Client: The target is the acetolactate synthase small subunit from a Planctomycetota bacterium: MAKIVPVVKVQDFIGQDVVARDLMLISVTCPPEKRPEMMALIEMFNGKVVDIAQKIVMVEIAGPESKIEAFIDACRPYGIKSMVRTGTVAMARQTRTKTEE

The starting antibody Fv is: VH: EVQLQESGPSLVKPSQTLSLTCSVTGDSITGQFWSWIRKFPGNKLEYMGYIFSERYTYYHPSLKSRISITRDTSKNQYYLQLNSVTTEDTATYYCARRFGIYWGQGTSVTVSS VL: DIVLTQSPATLSVTPGDSVSLSCRASQSVSDSIHWYQQKSHESPRLLIKYASELNSGIPSRFSGSGSGTDFTLSINSVETEDFGMYFCQQASPFSSTFGGGTKLEIK

The two are predicted to dock like this:
């Protein structure tokens, strides 16, 4: 039986120094002749191949929004079949000189 | 938001190395493609190459033997080095984000004795 | 290597005319064609991305169409500020090239 974990706190990060990350799964058309290029692209972005079919590669990419968008743009020439994203999670950076207002 | 500014010499002698700097503000240079593009006097554009990281660069085949693109993430800058220049390398040089989404203002470089 | 051929090389028009500029790729590039305007002494300005997506801040008289190998930039009712050079670009992480350009000039 799965347990729902309640949200402990919600914090507004406008104007704060934060670490922010998003997770995407993306399916891209990739026939065998294009696979070396696609594998190089995935490695560049520190992504993971999570599924392979005859003409499709599914990739997991995690990172800040700019990295996610850059990968999406790089995949457009191959043809994007589908994608899903979790949305951004964020946490304030831990610094010893930060003062709360 | 993101701004790019080229800097470097405006005059270089033949056979020397052309060295240019692109200073980036408004975002970190990590995790993105950063390009060098040049425009020749006849209004022809040439895509020279990009850097994505120290392990991943692309160079136009015609320049591959004499071009180097590097970066310094602590200064948020990336660099062009073009070796053994000739008068054919006289051009306006641009830095650009993602192959051309954002362009710097350009810097004019003349190769002349 | 992908070659982009732009035509015509020069197009002379009167303000108010509607025009179409052609970019043809030597092999299929899907929709990975971008269109730029460059006026004298200025940096290139992105007009259209991915063949048909109007860039933010670009007037709606500009539009793009095509896929595969044949692409068109259209300007509906040319204004005096529109004269200058127009370039198409194919761009990917493994190849990027520009077309030779079309000069749009006043007749």
């Amino acid at each position: 039986m799965a347990k729902i974990v309640p949200v402990v706190k919600v914090q507004d990060f406008i104007g704060q120094d934060v670490v922010a990350r998003d997770l995407m799964l993306i399916s891209v058309t990739c026939p065998p002749e294009k696979r070396p290029e696609m594998m190089a692209l995935i490695e560049m972005f520190n992504g993971k191949v999570v599924d392979i079919a005859q003409k499709i590669v599914m990739v997991e990419i995690a990172g800040p929004e700019s990295k996610i968008e850059a990968f999406i743009d790089a995949c457009r020439p191959y043809g994007i079949k589908s994608m899903v994203r979790t949305g951004t999670v964020a946490m304030a950076r831990q610094t010893r000189t930060k003062t709360e207002e | 938001e993101v701004q790019l500014q080229e800097s470097g010499p405006s005059l270089v002698k033949p056979s020397q190395t052309l060295s240019l700097t692109c200073s980036v503000t408004g975002d970190s240079i990590t995790g993105q493609f950063w390009s060098w593009i040049r425009k020749f006097p006849g209004n022809k554009l040439e895509y020279m190459g990009y850097i994505f990281s120290e392990r991943y660069t692309y160079y136009h085949p015609s320049l591959k033997s004499r071009i180097s693109i590097t970066r310094d993430t602590s200064k948020n800058q990336y660099y062009l080095q073009l070796n053994s220049v000739t008068t054919e390398d006289t051009a306006t040089y641009y830095c650009a984000r993602r192959f051309g989404i954002y362009w710097g203002q350009g810097t004019s470089v003349t190769v002349s004795s | 290597d992908i070659v982009l051929t732009q035509s015509p090389a020069t197009l002379s028009v009167t303000p108010g005319d509607s025009v179409s500029l052609s970019c043809r790729a030597s092999q299929s590039v899907s929709d990975s064609i971008h269109w730029y305007q460059q006026k004298s002494h200025e940096s290139p300005r992105l007009l259209i991305k991915y063949a048909s997506e109007l860039n933010s801040g670009i007037p709606s008289r500009f539009s793009g169409s095509g896929s595969g190998t044949d692409f068109t930039l259209s300007i509906n009712s040319v204004e005096t500020e529109d004269f200058g050079m127009y370039f198409c670009q194919q761009a990917s992480p493994f190849s990027s090239t520009f077309g030779g350009g079309t000069k749009l000039e006043i007749k």

What does the site look like?

Consultant: It is mostly helical, with nonpolar Leu41, Met44, Phe45, Ala70, Ala74 and Pro77 among charged residues such as Glu43, Lys67, Asp73 and Arg76. All structures and binding outcomes here are computed, not measured. Numbering is sequential along each chain, and residues without a chain label are the target's.

Client: The first variant changes light-chain Ser32 to Phe and light-chain Phe94 to Val. The serine grazes Arg76 and Pro77, while the phenylalanine rests on Glu37, Ala40 and Leu41. What happens?

Consultant: The pair is predicted to impair binding, so the starting design remains our reference, the best so far. No reliable pose emerges. Crowding at the first position or lost packing at the second could be responsible.

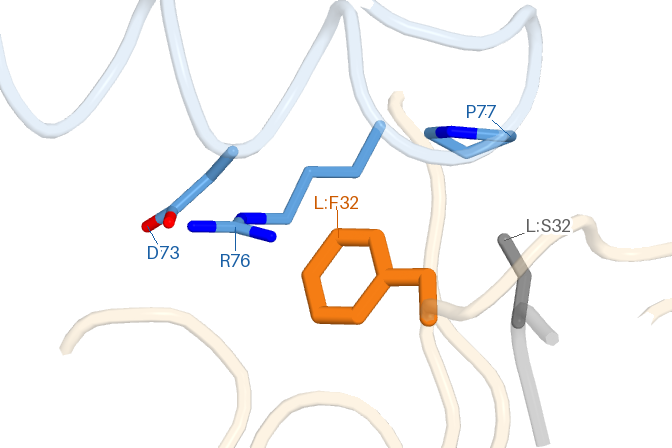
Light-chain Ser32 to Phe near Asp73, Arg76 and Pro77, with the old side chain gray, the new one orange and target residues blue. These views use one predicted model apiece and draw its polar contacts as dashes; the text counts only contacts that most of the models share.

Client: Heavy-chain Arg98 forms a salt bridge with Asp73. What about Arg98 to Gln there?

Consultant: Predicted binding is about unchanged, and the reference stays. Glutamine only brushes Ala70 and Asp73, suggesting that the bridge adds little.

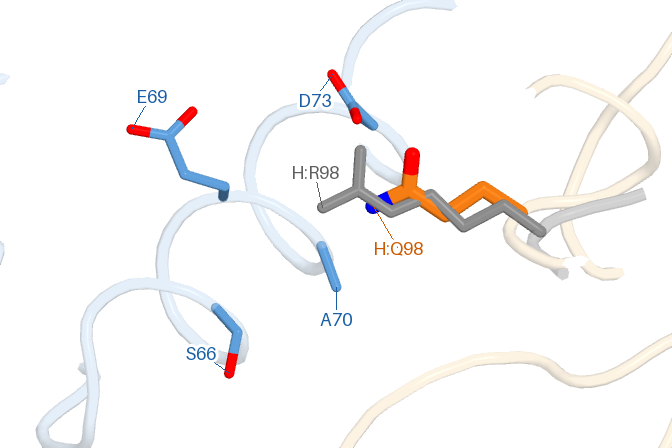
Heavy-chain Arg98 to Gln, with Ser66, Glu69, Ala70 and Asp73.

Client: And heavy-chain Phe52 to Tyr with light-chain Ser32 to Leu? The ring lies against Met44 and Phe45, and the serine skims Arg76 and Pro77.

Consultant: This variant comes out far behind in the prediction and cannot be placed with confidence. A hydroxyl may suit the nonpolar patch poorly, or leucine may be too bulky; their effects cannot be separated.

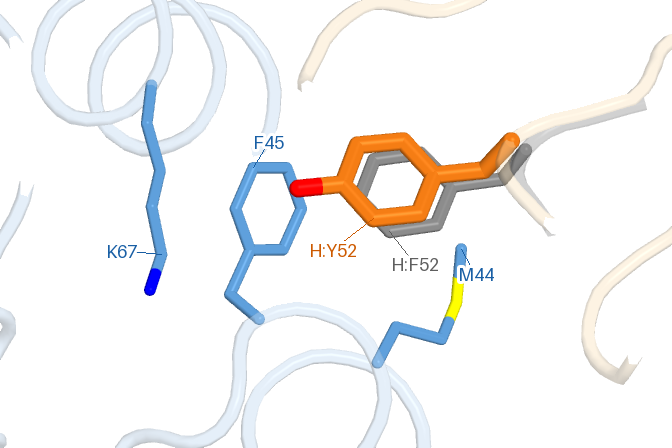
Heavy-chain Phe52 to Tyr, laid onto the reference pose, with Met44, Phe45 and Lys67.

Client: Back at the bridge to Asp73, how does heavy-chain Arg98 to Lys fare?

Consultant: It comes out level in the prediction and is not kept. Lysine preserves the bridge, as its positive charge would suggest.

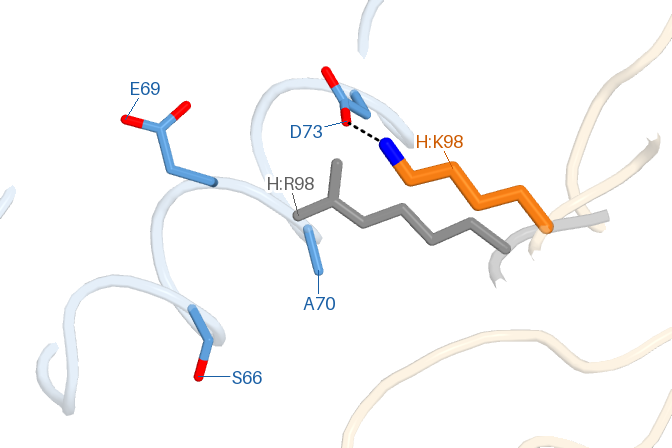
Heavy-chain Arg98 to Lys, with Ser66, Glu69, Ala70 and Asp73.

Client: What about light-chain Ala91 to Thr, where alanine just reaches Pro77?

Consultant: The prediction hardly moves, so alanine stays. Threonine makes the same marginal contact, apparently fitting without adding anything.

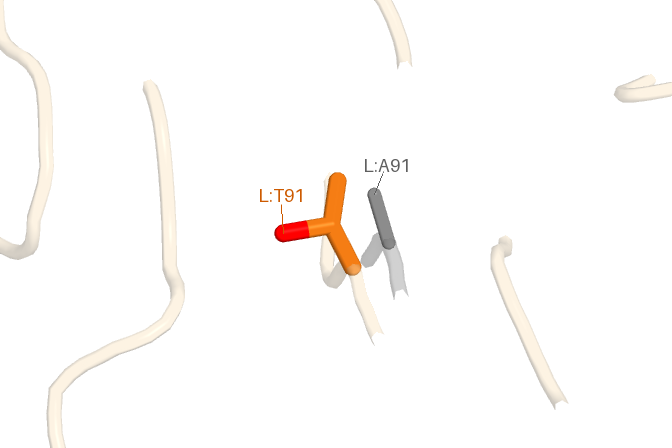
Light-chain Ala91 to Thr, with no target residue close enough to draw.

Client: Next is heavy-chain Gly31 to Asn, in CDR-H1. The glycine lightly touches Phe45, Lys67 and Ala70.

Consultant: That substitution is predicted to improve binding and enters the reference. Asparagine settles against Lys67, probably supplying contact surface that glycine, with no side chain, cannot.

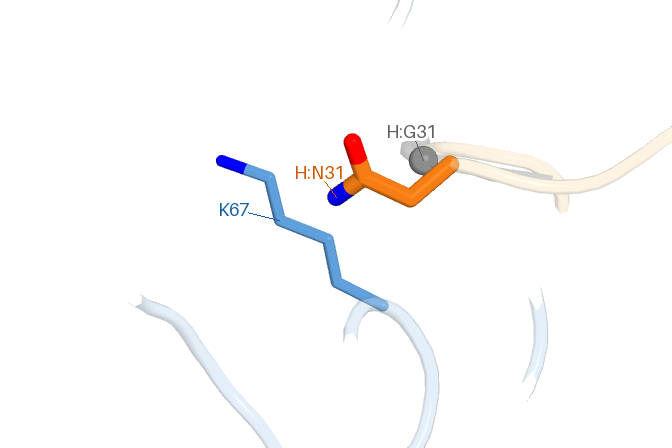
Heavy-chain Gly31 to Asn, with Lys67.

Client: How about heavy-chain Tyr56 to Gln with light-chain Ser30 to Asp? The tyrosine hydrogen-bonds to Glu43 and lies against it and Met44; the serine rests on Pro77.

Consultant: Together they are predicted to impair binding severely. Glutamine retains only Met44, and aspartate scarcely meets Pro77. Losing the ring's contacts could hurt, as could placing a charge beside nonpolar proline.

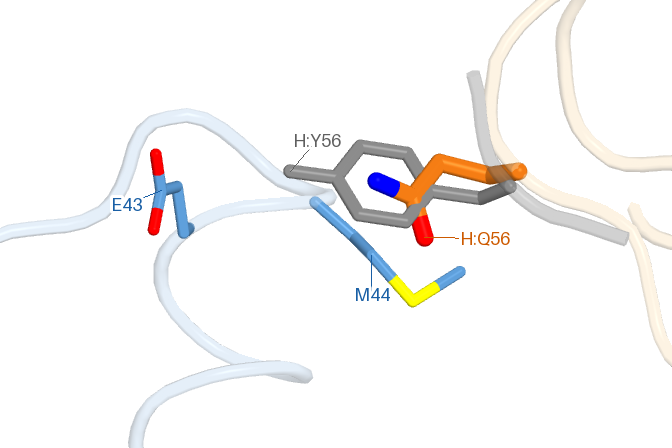
Heavy-chain Tyr56 to Gln, with Glu43 and Met44.

Client: Then come light-chain Tyr50 to Met and light-chain Glu53 to Gln. The tyrosine hydrogen-bonds to Asp73 and leans on Arg76, which forms a salt bridge with the glutamate.

Consultant: The variant falls far behind in the prediction, with no dependable pose. It removes both the hydroxyl for Asp73 and a countercharge for Arg76, so this polar cluster likely matters, though neither substitution is isolated.

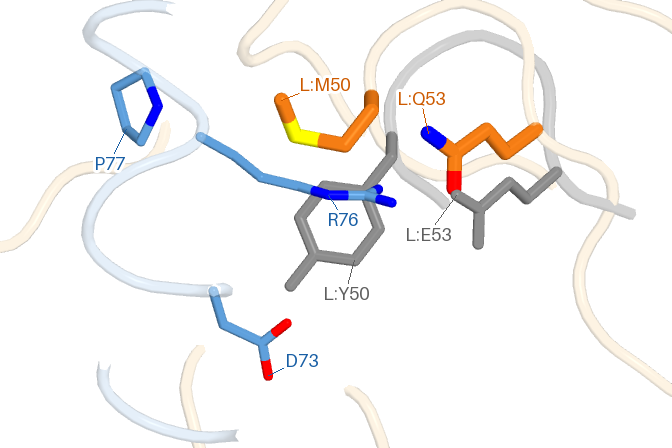
Light-chain Tyr50 to Met and light-chain Glu53 to Gln, laid onto the reference pose, with Asp73, Arg76 and Pro77.

Client: What does heavy-chain Phe52 to Leu do, given the ring's contact with Met44 and Phe45?

Consultant: It is predicted to impair binding. Leucine still meets both residues, but its neighbors shift. Heavy-chain Phe33 trades Met44 for Ala70, light-chain Phe94 picks up Met44, and heavy-chain Tyr56 loses its hydrogen bond to Glu43. A flat, nonpolar ring probably fits this patch better than a branched chain.

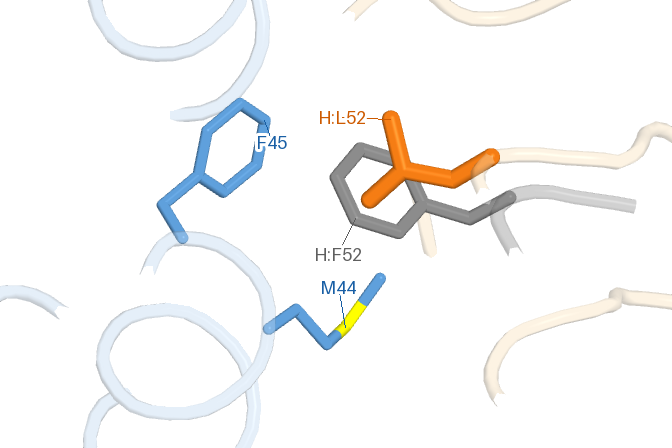
Heavy-chain Phe52 to Leu, with Met44 and Phe45.

Client: And light-chain Ser32 to Thr? In the current reference, the serine sits against Pro77.

Consultant: Predicted binding is much the same, and the reference holds. Threonine keeps that contact, while light-chain Pro93 loses Ala74. An extra methyl group seems tolerable.

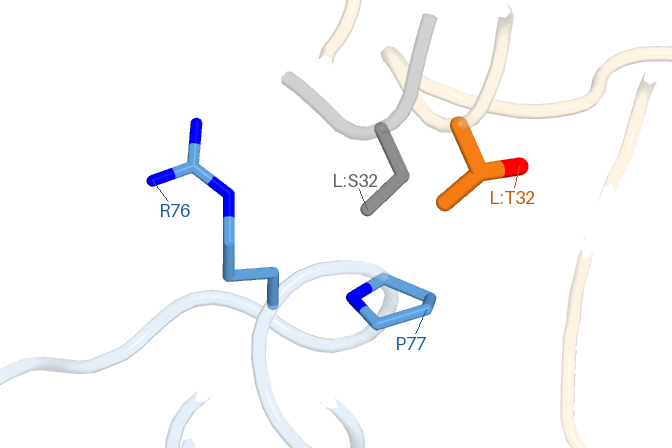
Light-chain Ser32 to Thr, with Arg76 and Pro77.

Client: What of heavy-chain Tyr50 to Arg with light-chain Tyr50 to Ile? The former tyrosine grazes Met44; the latter engages Asp73 and Arg76.

Consultant: They come out behind in the prediction. Arginine finds no stable partner. Isoleucine still touches Arg76 but cannot hydrogen-bond to Asp73, and light-chain Glu53 loses its bridge to Arg76. Disrupting that cluster is a plausible cause, though the new arginine may contribute.

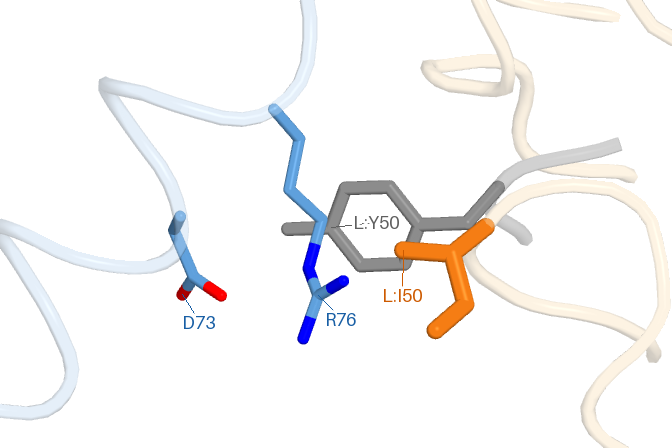
Light-chain Tyr50 to Ile, with Asp73 and Arg76.

Client: Now take light-chain Ser30 to Asn with light-chain Ser32 to Ala. Both serines contact Pro77.

Consultant: This pair comes out ahead in the prediction and is carried into the reference. Both keep Pro77, while asparagine hydrogen-bonds to the backbone of Arg76 and alanine nestles against that residue. Heavy-chain Gln32 and Phe33 gain Ala70, although heavy-chain Tyr56 loses Glu43 and light-chain Phe94 loses Ala40. A closer fit around the helix end may explain the gain, but neither substitution can take sole credit.

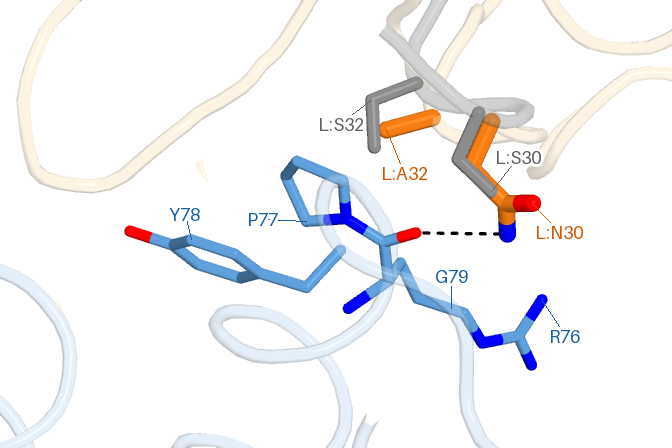
Light-chain Ser30 to Asn and light-chain Ser32 to Ala, with Arg76, Pro77, Tyr78 and Gly79.

Client: What about heavy-chain Asp27 to His with heavy-chain Arg98 to Tyr? The aspartate brushes Ser66, and the arginine pairs with Asp73.

Consultant: The combination is predicted to impair binding. Histidine makes no lasting contact, and tyrosine lies against Asp73. Light-chain Phe94 gains Ala40 and Leu41, but heavy-chain Gln32 and Phe33 lose Ala70. Since glutamine is tolerated in place of this arginine, tyrosine's bulk or the histidine seems a likelier cause than the missing bridge.

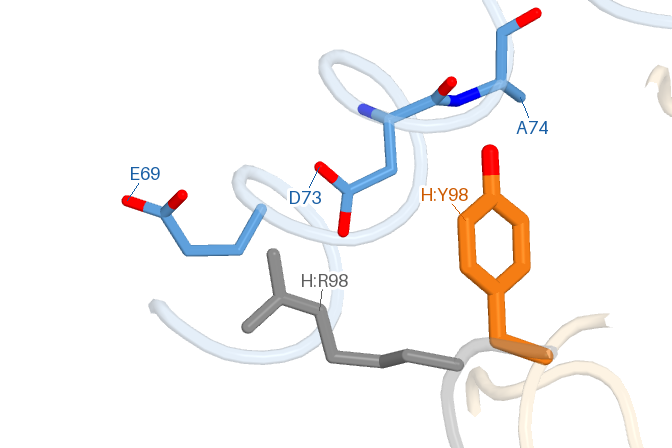
Heavy-chain Arg98 to Tyr, with Glu69, Asp73 and Ala74.

Client: And light-chain Asn30 to Gln with light-chain Ala32 to Pro? Both old residues engage Arg76 and Pro77.

Consultant: In the prediction, this variant comes out behind. Glutamine hydrogen-bonds to Lys34 instead, and proline keeps only Pro77. Heavy-chain Tyr56 regains its bond to Glu43, but heavy-chain Gln32 and Phe33 lose Ala70, and the latter also loses Ala74. The longer amide or the rigid proline may shift how the antibody sits.

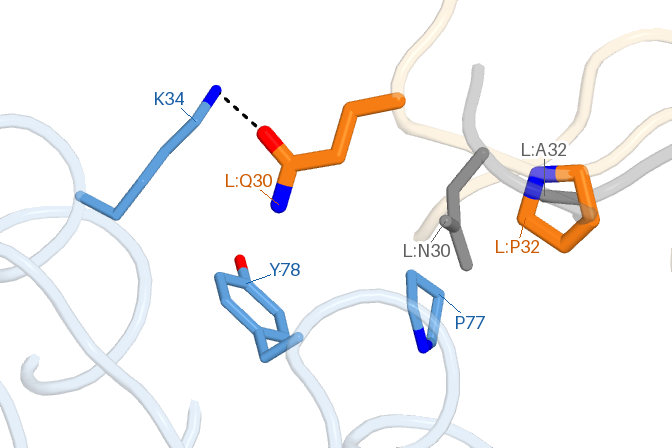
Light-chain Asn30 to Gln and light-chain Ala32 to Pro, with the old binder laid onto the new pose beside Lys34, Pro77 and Tyr78.

Client: What happens with heavy-chain Phe99 to Leu, in CDR-H3? The phenylalanine has no consistent target contact.

Consultant: It is predicted to improve binding, and the variant becomes the reference. Leucine has no consistent contact either, so the contacts do not explain the result.

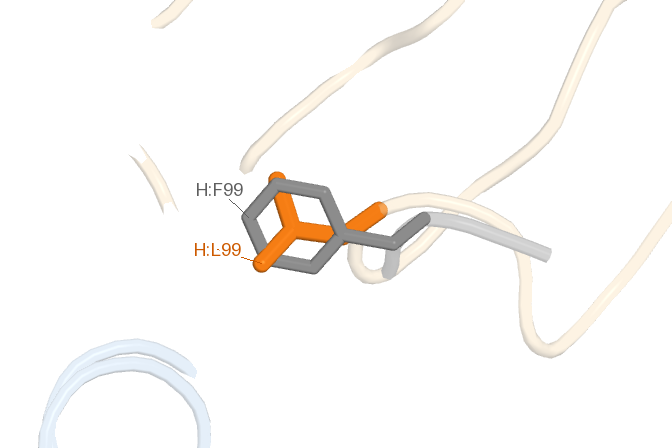
Heavy-chain Phe99 to Leu, with no target residue close enough to draw.

Client: And light-chain Ala91 to Leu, at that glancing contact with Pro77?

Consultant: It comes out far behind in the prediction. Leucine still only skims Pro77. Heavy-chain Leu99 gains Asp73 and light-chain Phe94 gains Met44, but heavy-chain Phe33 loses Ala70, heavy-chain Arg98 loses its bridge, and light-chain Ser92 loses Pro77. As threonine is tolerated, the larger leucine probably displaces neighboring loops.

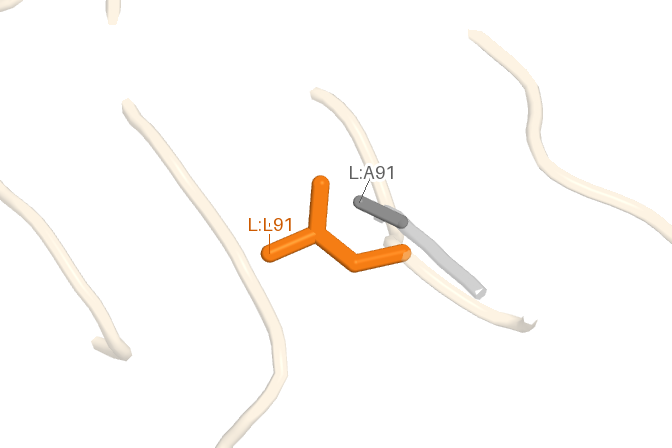
Light-chain Ala91 to Leu, with no target residue close enough to draw.

Client: Which design is best overall?

Consultant: The one carrying heavy-chain Gly31 to Asn and Phe99 to Leu, plus light-chain Ser30 to Asn and Ser32 to Ala. It comes out far ahead of the start in the prediction, with a confidently modelled interface. Its sequence is: VH: EVQLQESGPSLVKPSQTLSLTCSVTGDSITNQFWSWIRKFPGNKLEYMGYIFSERYTYYHPSLKSRISITRDTSKNQYYLQLNSVTTEDTATYYCARRLGIYWGQGTSVTVSS VL: DIVLTQSPATLSVTPGDSVSLSCRASQSVNDAIHWYQQKSHESPRLLIKYASELNSGIPSRFSGSGSGTDFTLSINSVETEDFGMYFCQQASPFSSTFGGGTKLEIK

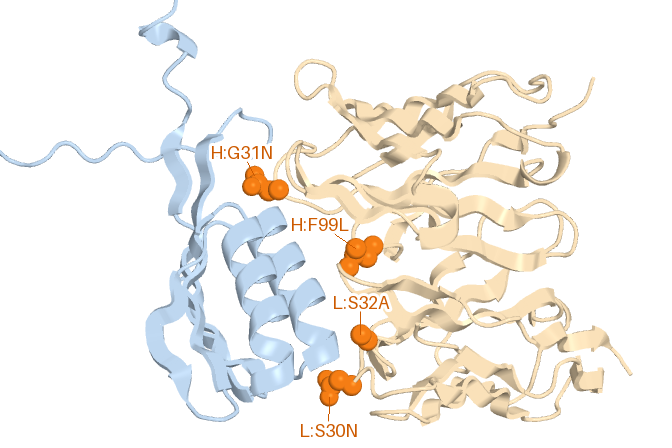
The final complex, with the target pale blue, the binder pale orange and side chains that differ from the start as orange spheres.

Client: So what does this target want from a binder?

Consultant: The predictions favor nonpolar rings over Met44 and Phe45, supplied by heavy-chain Phe52 and the unvaried heavy-chain Phe33. Heavy-chain Tyr56 also covers Met44, light-chain Pro93 and Phe94 cover Leu41, and heavy-chain Asn31 adds contact with Lys67. Around Asp73, Arg76 and Pro77, they favor an aromatic hydrogen-bond donor at light-chain 50, an acid at light-chain 53, a short amide at light-chain 30 and a small residue at light-chain 32, although that evidence comes mostly from paired substitutions. Heavy-chain 98 need not be charged, and heavy-chain 99 does better with leucine than phenylalanine. The predictions argue against leucine at heavy-chain 52 or light-chain 91 and, less certainly, against bulk at light-chain 32 or dismantling the polar cluster around Arg76.